The target is a DUF5615 domain-containing protein from the Patescibacteria group.

Target sequence: MAPKRRRYRFKLLLDENFPSRKKLVRLNNRYDVKHITEDVGLSGISDAKVCAYAKKEQRILVTFNVKHFRNQHFITSSFGIIGVSTNFTNDQIDKKLSSFLSKKTPNILRRRYHYIRSD

Starting nanobody, numbered sequentially along the chain: QVQLVESGGGLAQAGGSLRLSCAASGRLSGILYMAWFRQPPGKEREFVAAGSRIRDRTYYADSVKGRFTISRDNAKNTVYLQMNSLKPEDTAVYYCAALSSSSYRESSAVDYWGQGTQVTVSS

Predicted structure:
């Protein structure tokens, strides 16, 4: 077994409007999670700059901005994007996102857009 | 399908105050930010302020920080811009904007615009 805390299967970047990683306890315990504002200290930067930062840091971008990030330009400028519906509570986001990632490999998410919806 | 209606513009003297209102109606689901832009005479439309609809966060252009305050009344679906310590360079048509993108500083990222309200600040 690989040592604990040495590596995570996924590195994630939560977008500015996304809940704090402290509200997403399952996700935060299982993966390397950073929030663009609370952990990186960036706010109000453009979608292009968020994508570029995510790509540079090799983090999958997690966002409520499901409309604009479906554009192929943003997808290829990023390390991969997961869109999430705003209709979920924090607990629902935590459960659904953790479950989704438990069934995926980094390669399947890289340079792709995935949308997590309520059924 | 979103309609934005600004009000509260008018004439002010330098150092004065004005409060703009933007009433939003229609289908607001998916809108992440409400923002104010302005277009000074002979210039391009520029960012003034934005507020997240999901988080309690506000953002400002450097030229207005400390003088302008964006706020909202969720019960009325209304966004406000309180403008204090007005300067002649604040003279512009002020536009309310709604967007589903975090690119709230870019006018090209705006999904819906209001008609605008004139603010004129004299010496």
């Amino acid at each position: 077994m690989a040592p604990k805390r040495r590596r995570y299967r996924f590195k994630l970047l939560l977008d500015e409007n996304f809940p704090s990683r402290k509200k997403l306890v399952r996700l935060n315990n299982r993966y390397d999670v950073k929030h663009i504002t609370e952990d990186v200290g960036l706010s109000g930067i453009s979608d292009a700059k968020v994508c570029a930062y995510a790509k540079k840091e090799q983090r999958i971008l997690v966002t409520f901005n499901v409309k604009h990030f479906r554009n192929q330009h943003f997808i290829t400028s990023s390390f991969g994007i997961i869109g999430v519906s705003t209709n979920f509570t924090n607990d629902q986001i935590d459960k659904k996102l953790s479950s989704f990632l438990s069934k995926k490999t980094p390669n399947i998410l890289r340079r792709r857009y995935h949308y997590i919806r309520s059924d | 399908q979103v309609q934005l209606v600004e009000s509260g513009g008018g004439l002010a003297q330098a150092g004065g105050s004005l409060r703009l209102s933007c009433a939003a109606s229609g289908r607001l689901s998916g809108i992440l930010y409400m923002a104010w832009f302005r277009q000074p005479p002979g210039k391009e439309r520029e960012f003034v302020a934005a507020g997240s609809r999901i988080r309690d966060r506000t953002y400002y252009a450097d030229s207005v920080k400390g003088r302008f305050t964006i706020s909202r009344d969720n019960a009325k679906n209304t966004v406000y811009l309180q403008m204090n310590s007005l300067k002649p360079e604040d003279t512009a048509v002020y536009y309310c904007a709604a967007l589903s993108s975090s690119s709230y500083r870019e006018s090209s990222a705006v999904d819906y615009w209001g008609q605008g309200t004139q603010v004129t600040v004299s010496s």

Every structure and binding outcome described here is computed rather than measured.

Q: Is the binder mutation S to A at position 101 predicted to improve on the starting design?

A: No, it is a step backward. The start has no reliable docked position, and removing this CDR3 hydroxyl does not provide one, so contacts cannot explain the result.

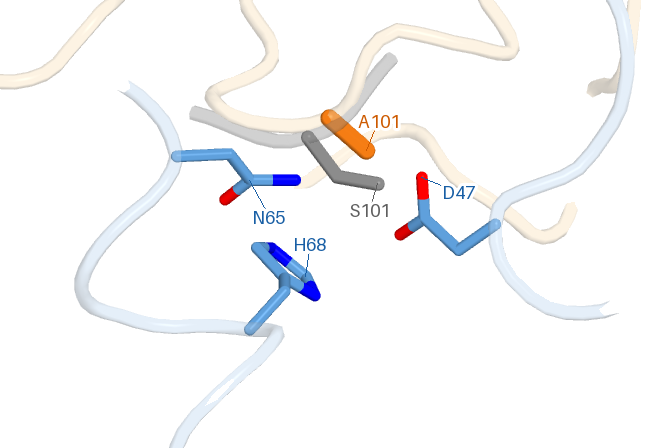
S to A at position 101 near target D47, N65 and H68, with the old side chain gray, the new one orange and target residues blue. Each close-up shows one of several predicted models, with close polar atoms joined by dashes; the discussion ignores those that don't recur across predictions.

Q: Would you expect L to F at position 32 with S to P at position 102 to loosen the binder's hold?

A: Yes, the predicted hold loosens. With an aromatic ring in CDR1 and a rigid proline in CDR3, the placement remains uncertain. The start stays the current lead.

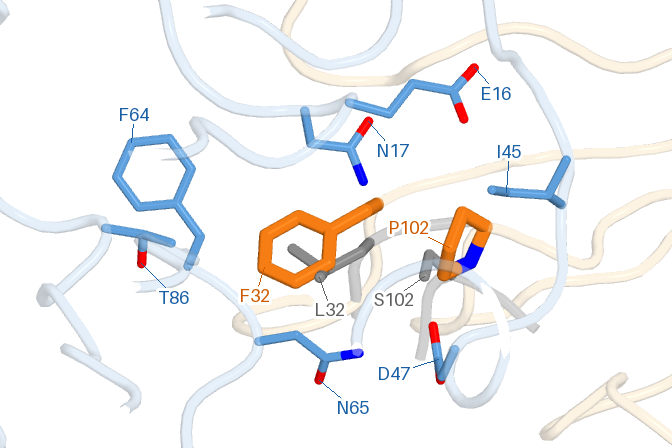
L to F at position 32 and S to P at position 102, near target E16, N17 and F64.

Q: Do R to N at position 55 and R to L at position 105 make a stronger predicted binder?

A: Yes, far stronger, and both mutations carry forward. A defined interface appears. In CDR2, N55 hydrogen-bonds to the backbone and side chain of target N17. In CDR3, L105 rests against target G44, their backbones hydrogen-bonded. Shorter, neutral residues may approach these loops more easily than arginine, though this trial cannot divide the credit.

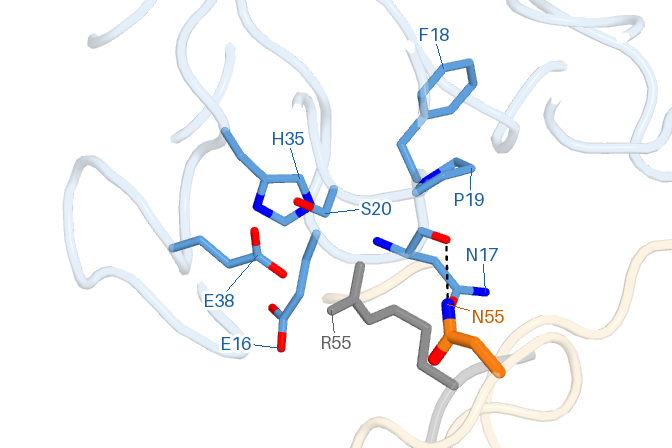
R to N at position 55, near target E16, N17 and F18.

Q: Are L to N at position 32 and D to W at position 111 a predicted improvement on the current lead?

A: No, a large step backward, with no dependable docking. Binder L32 lies against target F64 and N65, while D111 in CDR3 grazes target K67 and H68. Losing hydrophobic cover for F64 could hurt, as could replacing an acid near lysine with a bulky ring.

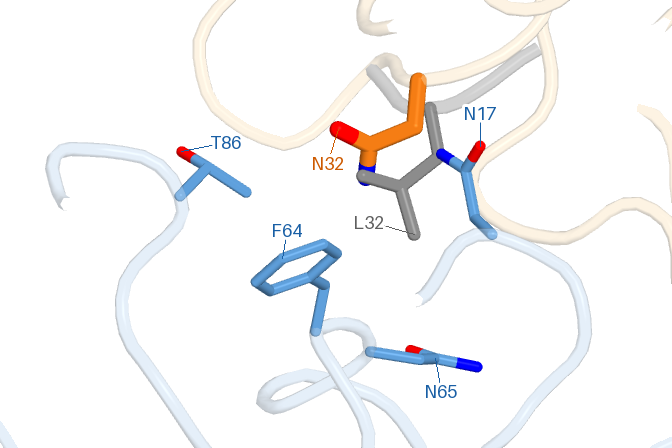
L to N at position 32, overlaid on the earlier design's pose, near target N17, F64 and N65.

Q: Should I to T at position 54 loosen the modelled hold?

A: No, it tightens greatly, giving a new lead. In CDR2, I54 sits against target N17 and T86, whereas T54 hydrogen-bonds to the N17 backbone and touches F64. Threonine keeps a branched shape and adds a hydroxyl, which seems to suit this partly polar spot. Binder D111 also gains a salt bridge to target K67, although several hydrogen bonds elsewhere are lost.

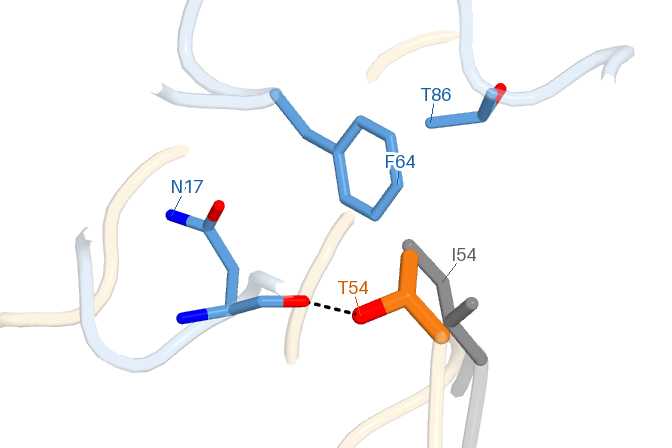
I to T at position 54, near target N17, F64 and T86.

Q: Is the variant with T to K at position 54 predicted to bind more strongly than the current lead?

A: No, far more weakly. K54 leans on target N17 and T86, as isoleucine does, giving up the backbone hydrogen bond and the F64 contact. A long side chain probably cannot settle where threonine fits.

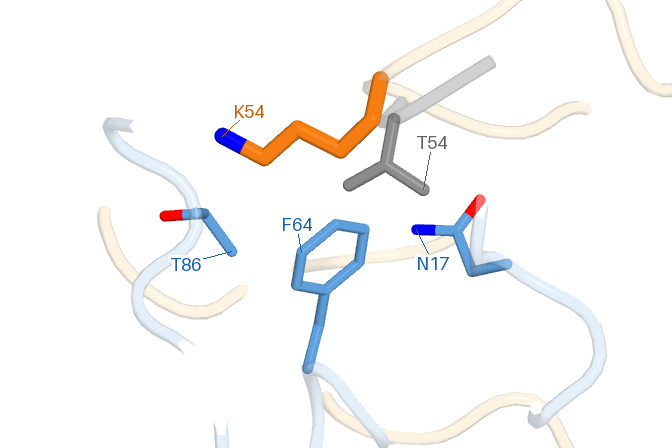
T to K at position 54, near target N17, F64 and T86.

Q: Do the predictions rate Y to W at position 59 with S to D at position 100 an improvement?

A: No, a major setback that leaves the placement uncertain. In the current lead, Y59 of CDR2 rests on target S43, and S100 of CDR3 only brushes target N65, K67 and H68. The larger ring or the buried charge that aspartate might create could be responsible.

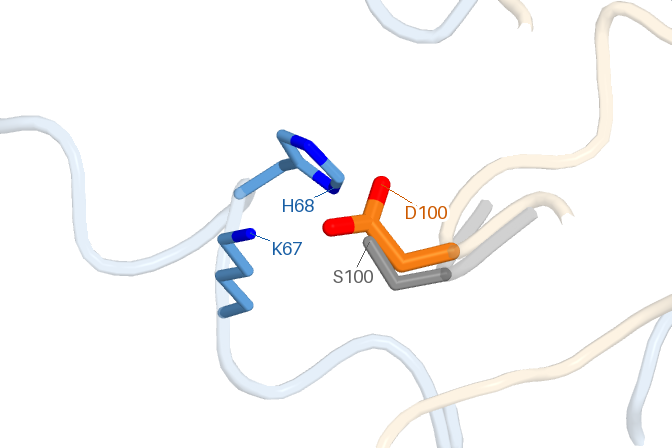
S to D at position 100, overlaid on the earlier design's pose, near target K67 and H68.

Q: Would you expect R to K at position 57 with S to R at position 102 to weaken the grip?

A: Yes, the predicted grip weakens sharply and reliable docking is lost. In CDR2, R57 hydrogen-bonds to target H35 and the E16 and F18 backbones, and forms a salt bridge with E38. Lysine keeps the charge but offers less scope for hydrogen bonding. Arginine may also be too large to replace binder S102, which bonds to target N17.

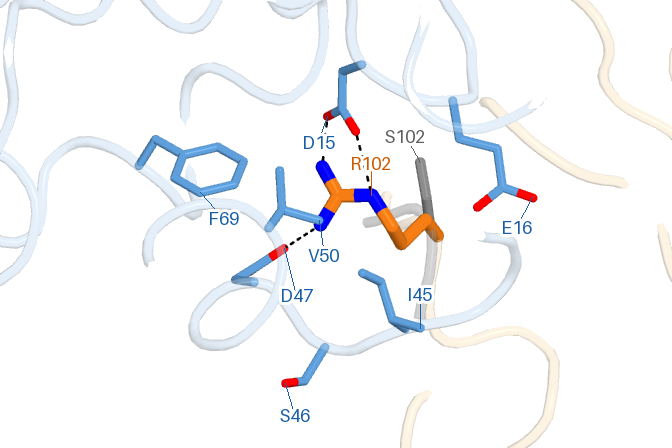
S to R at position 102, near target D15, E16 and D47.

Q: Do S to T at position 102 and S to R at position 103 give a stronger computed binder?

A: No, a much weaker one, without a trustworthy placement. Binder S102 hydrogen-bonds to target N17, and S103 to the backbones of target I45 and D47. Such close approaches may leave little room for larger side chains.

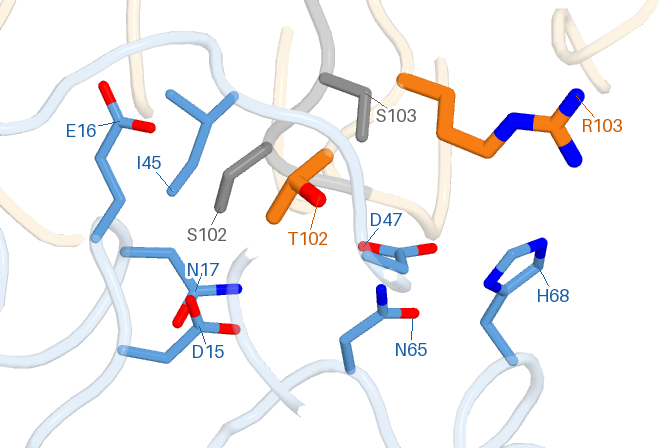
S to T at position 102 and S to R at position 103, near target N17, I45 and D47.

Q: Is S to D at position 100 with S to F at position 103 a predicted improvement?

A: No, a large step backward, again with uncertain docking. Phenylalanine lacks the hydroxyl that binder S103 offers the target's I45 and D47 backbones. However, D100 also appears in an earlier losing pair, so either mutation could be at fault.

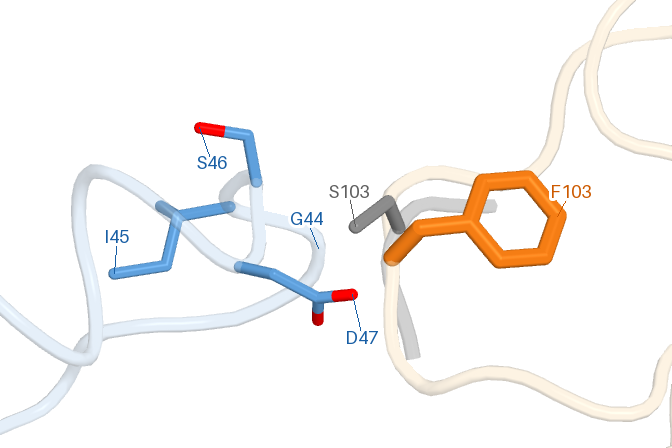
S to F at position 103, near target I45, S46 and D47.

Q: Should T to G at position 54 with Y to W at position 104 loosen the predicted hold?

A: Yes, greatly. G54 loses threonine's contacts with target N17 and F64. In CDR3, W104 still covers target E16, S43 and G44, but lacks tyrosine's hydrogen bonds to E16 and the G44 backbone. Each mutation removes a hydroxyl, and both losses may matter.

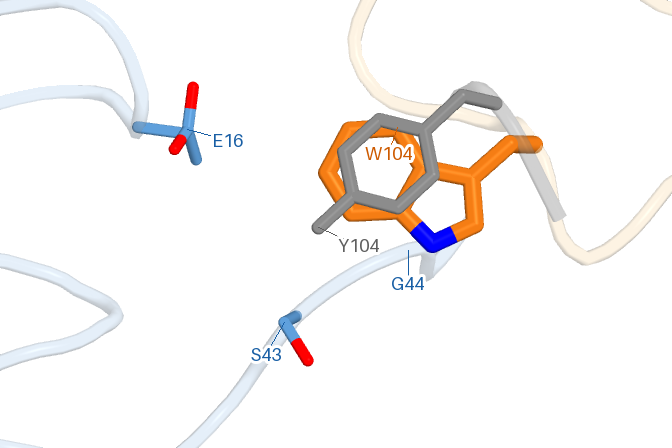
Y to W at position 104, near target E16, S43 and G44.

Q: Is the variant with Y to L at position 33 and L to R at position 105 a stronger predicted binder?

A: No, far weaker. In CDR1, Y33 lies against target E16 and N17 and bonds to the N17 backbone, whereas L33 hardly reaches N17. R105 still touches target G44 and adds a bond to the S43 backbone, but binder Y104 loses contact with target E16. A looser fit around E16 and N17 may explain the drop.

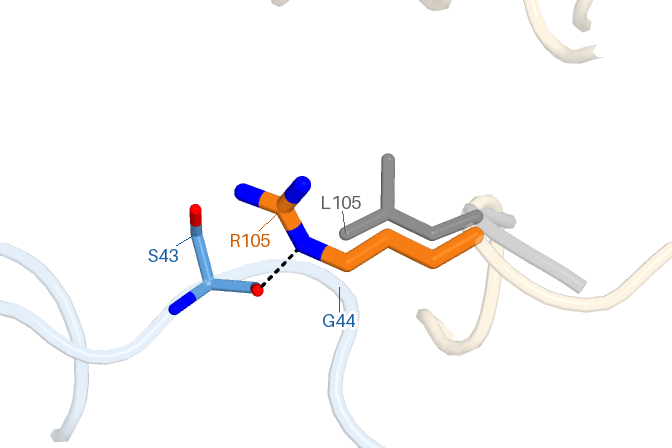
L to R at position 105, near target S43 and G44.

Q: Are Y to N at position 33 and R to L at position 53 predicted to improve on the current lead?

A: Yes, an improvement, and both carry forward. N33 trades tyrosine's packing and backbone bond for a hydrogen bond to the target N17 side chain. Binder L32 and S52 also gain bonds to N17, though S102 loses its own. A small amide may let this network form. Position 53 in CDR2 has no lasting target contact either way, but could contribute indirectly.

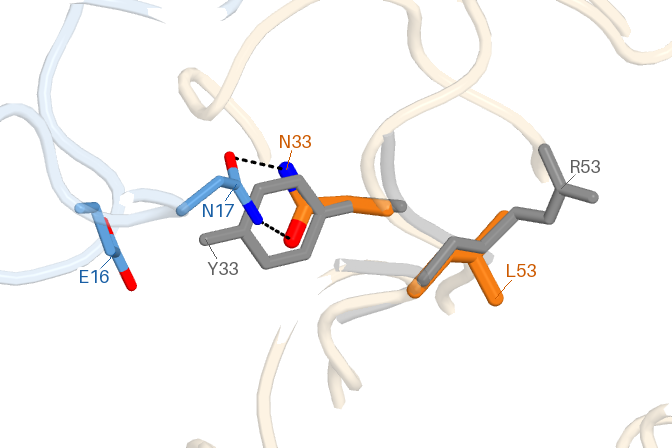
Y to N at position 33 and R to L at position 53, near target E16 and N17.

Q: Would you expect N to Y at position 55 with L to T at position 105 to loosen the hold?

A: Yes, the modelled hold loosens. Y55 rests on target P19 and S20, abandoning asparagine's bonds to the E16, N17 and F18 backbones, which binder R57 partly takes over. T105 bonds to the target G44 backbone but loses leucine's packing. Either loss could account for the result.

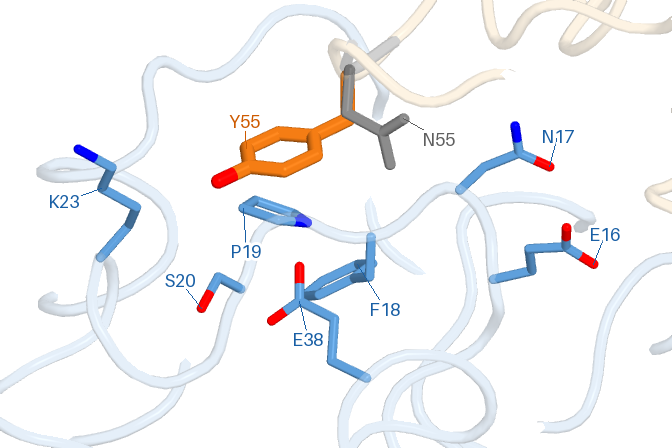
N to Y at position 55, near target E16 through S20.

Q: Do L to R at position 105 and S to D at position 108 make a stronger predicted binder?

A: No, a weaker one. R105 exchanges leucine's packing and backbone pairing with target G44 for hydrogen bonds to S43, and binder S103 loses a bond to target D47. Position 108 in CDR3 makes no stable target contact, so arginine is the likelier, though unproven, cause.

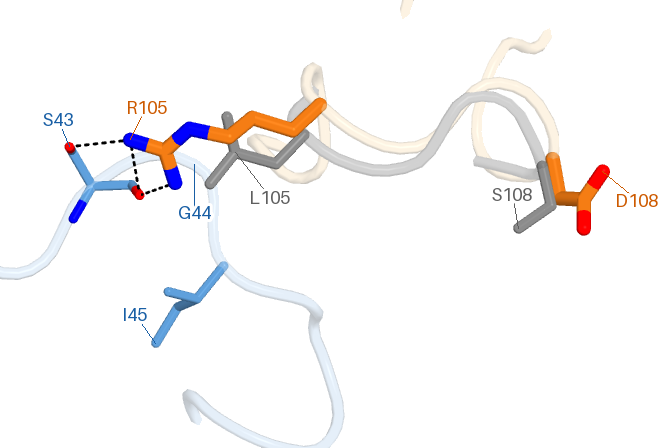
L to R at position 105 and S to D at position 108, near target S43, G44 and I45.

Q: Is T to S at position 54 with S to Y at position 100 a predicted improvement?

A: No, a step backward. S54 keeps threonine's contacts with target N17 and F64, and Y100 lies against target K67 and H68, which serine only skims. The contacts do not explain the decline.

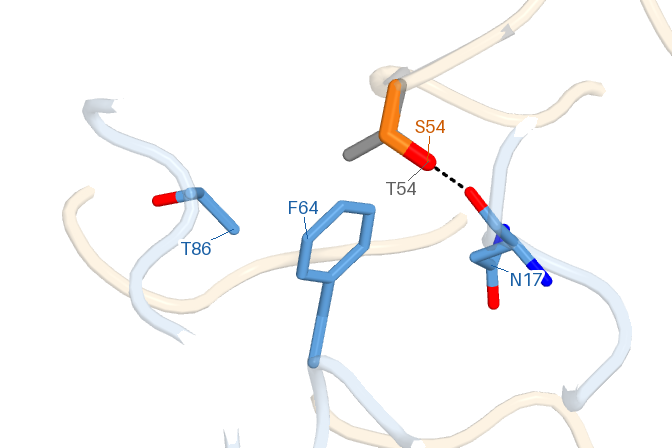
T to S at position 54, near target N17, F64 and T86.

The best design, predicted to bind far better than the start, carries N33, L53, T54, N55 and L105: QVQLVESGGGLAQAGGSLRLSCAASGRLSGILNMAWFRQPPGKEREFVAAGSLTNDRTYYADSVKGRFTISRDNAKNTVYLQMNSLKPEDTAVYYCAALSSSSYLESSAVDYWGQGTQVTVSS

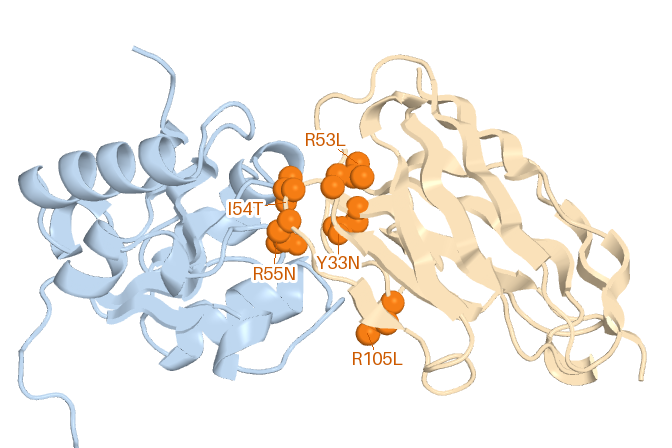
The final complex, with the target pale blue, the binder pale orange and side chains that differ from the start as orange spheres.

The predictions favor small polar side chains around the target's E16 to F18 loop, supplied by binder N33, S52, T54 and N55. Threonine at position 54 has the clearest support, beating isoleucine and lysine in single mutations, and it joins binder L32 against target F64. Along target G44 to D47, the models favor a small hydroxyl residue at binder position 103, tyrosine at 104, which also bonds to target E16, and leucine at 105. Binder R57 and D111 supply opposite charges for target E38 and K67.

The predictions discourage long or bulky residues at binder positions 54, 55, 102 and 103, arginine at 105, and loss of the hydroxyls at 54 and 104. Most of these preferences come from paired mutations and remain tentative.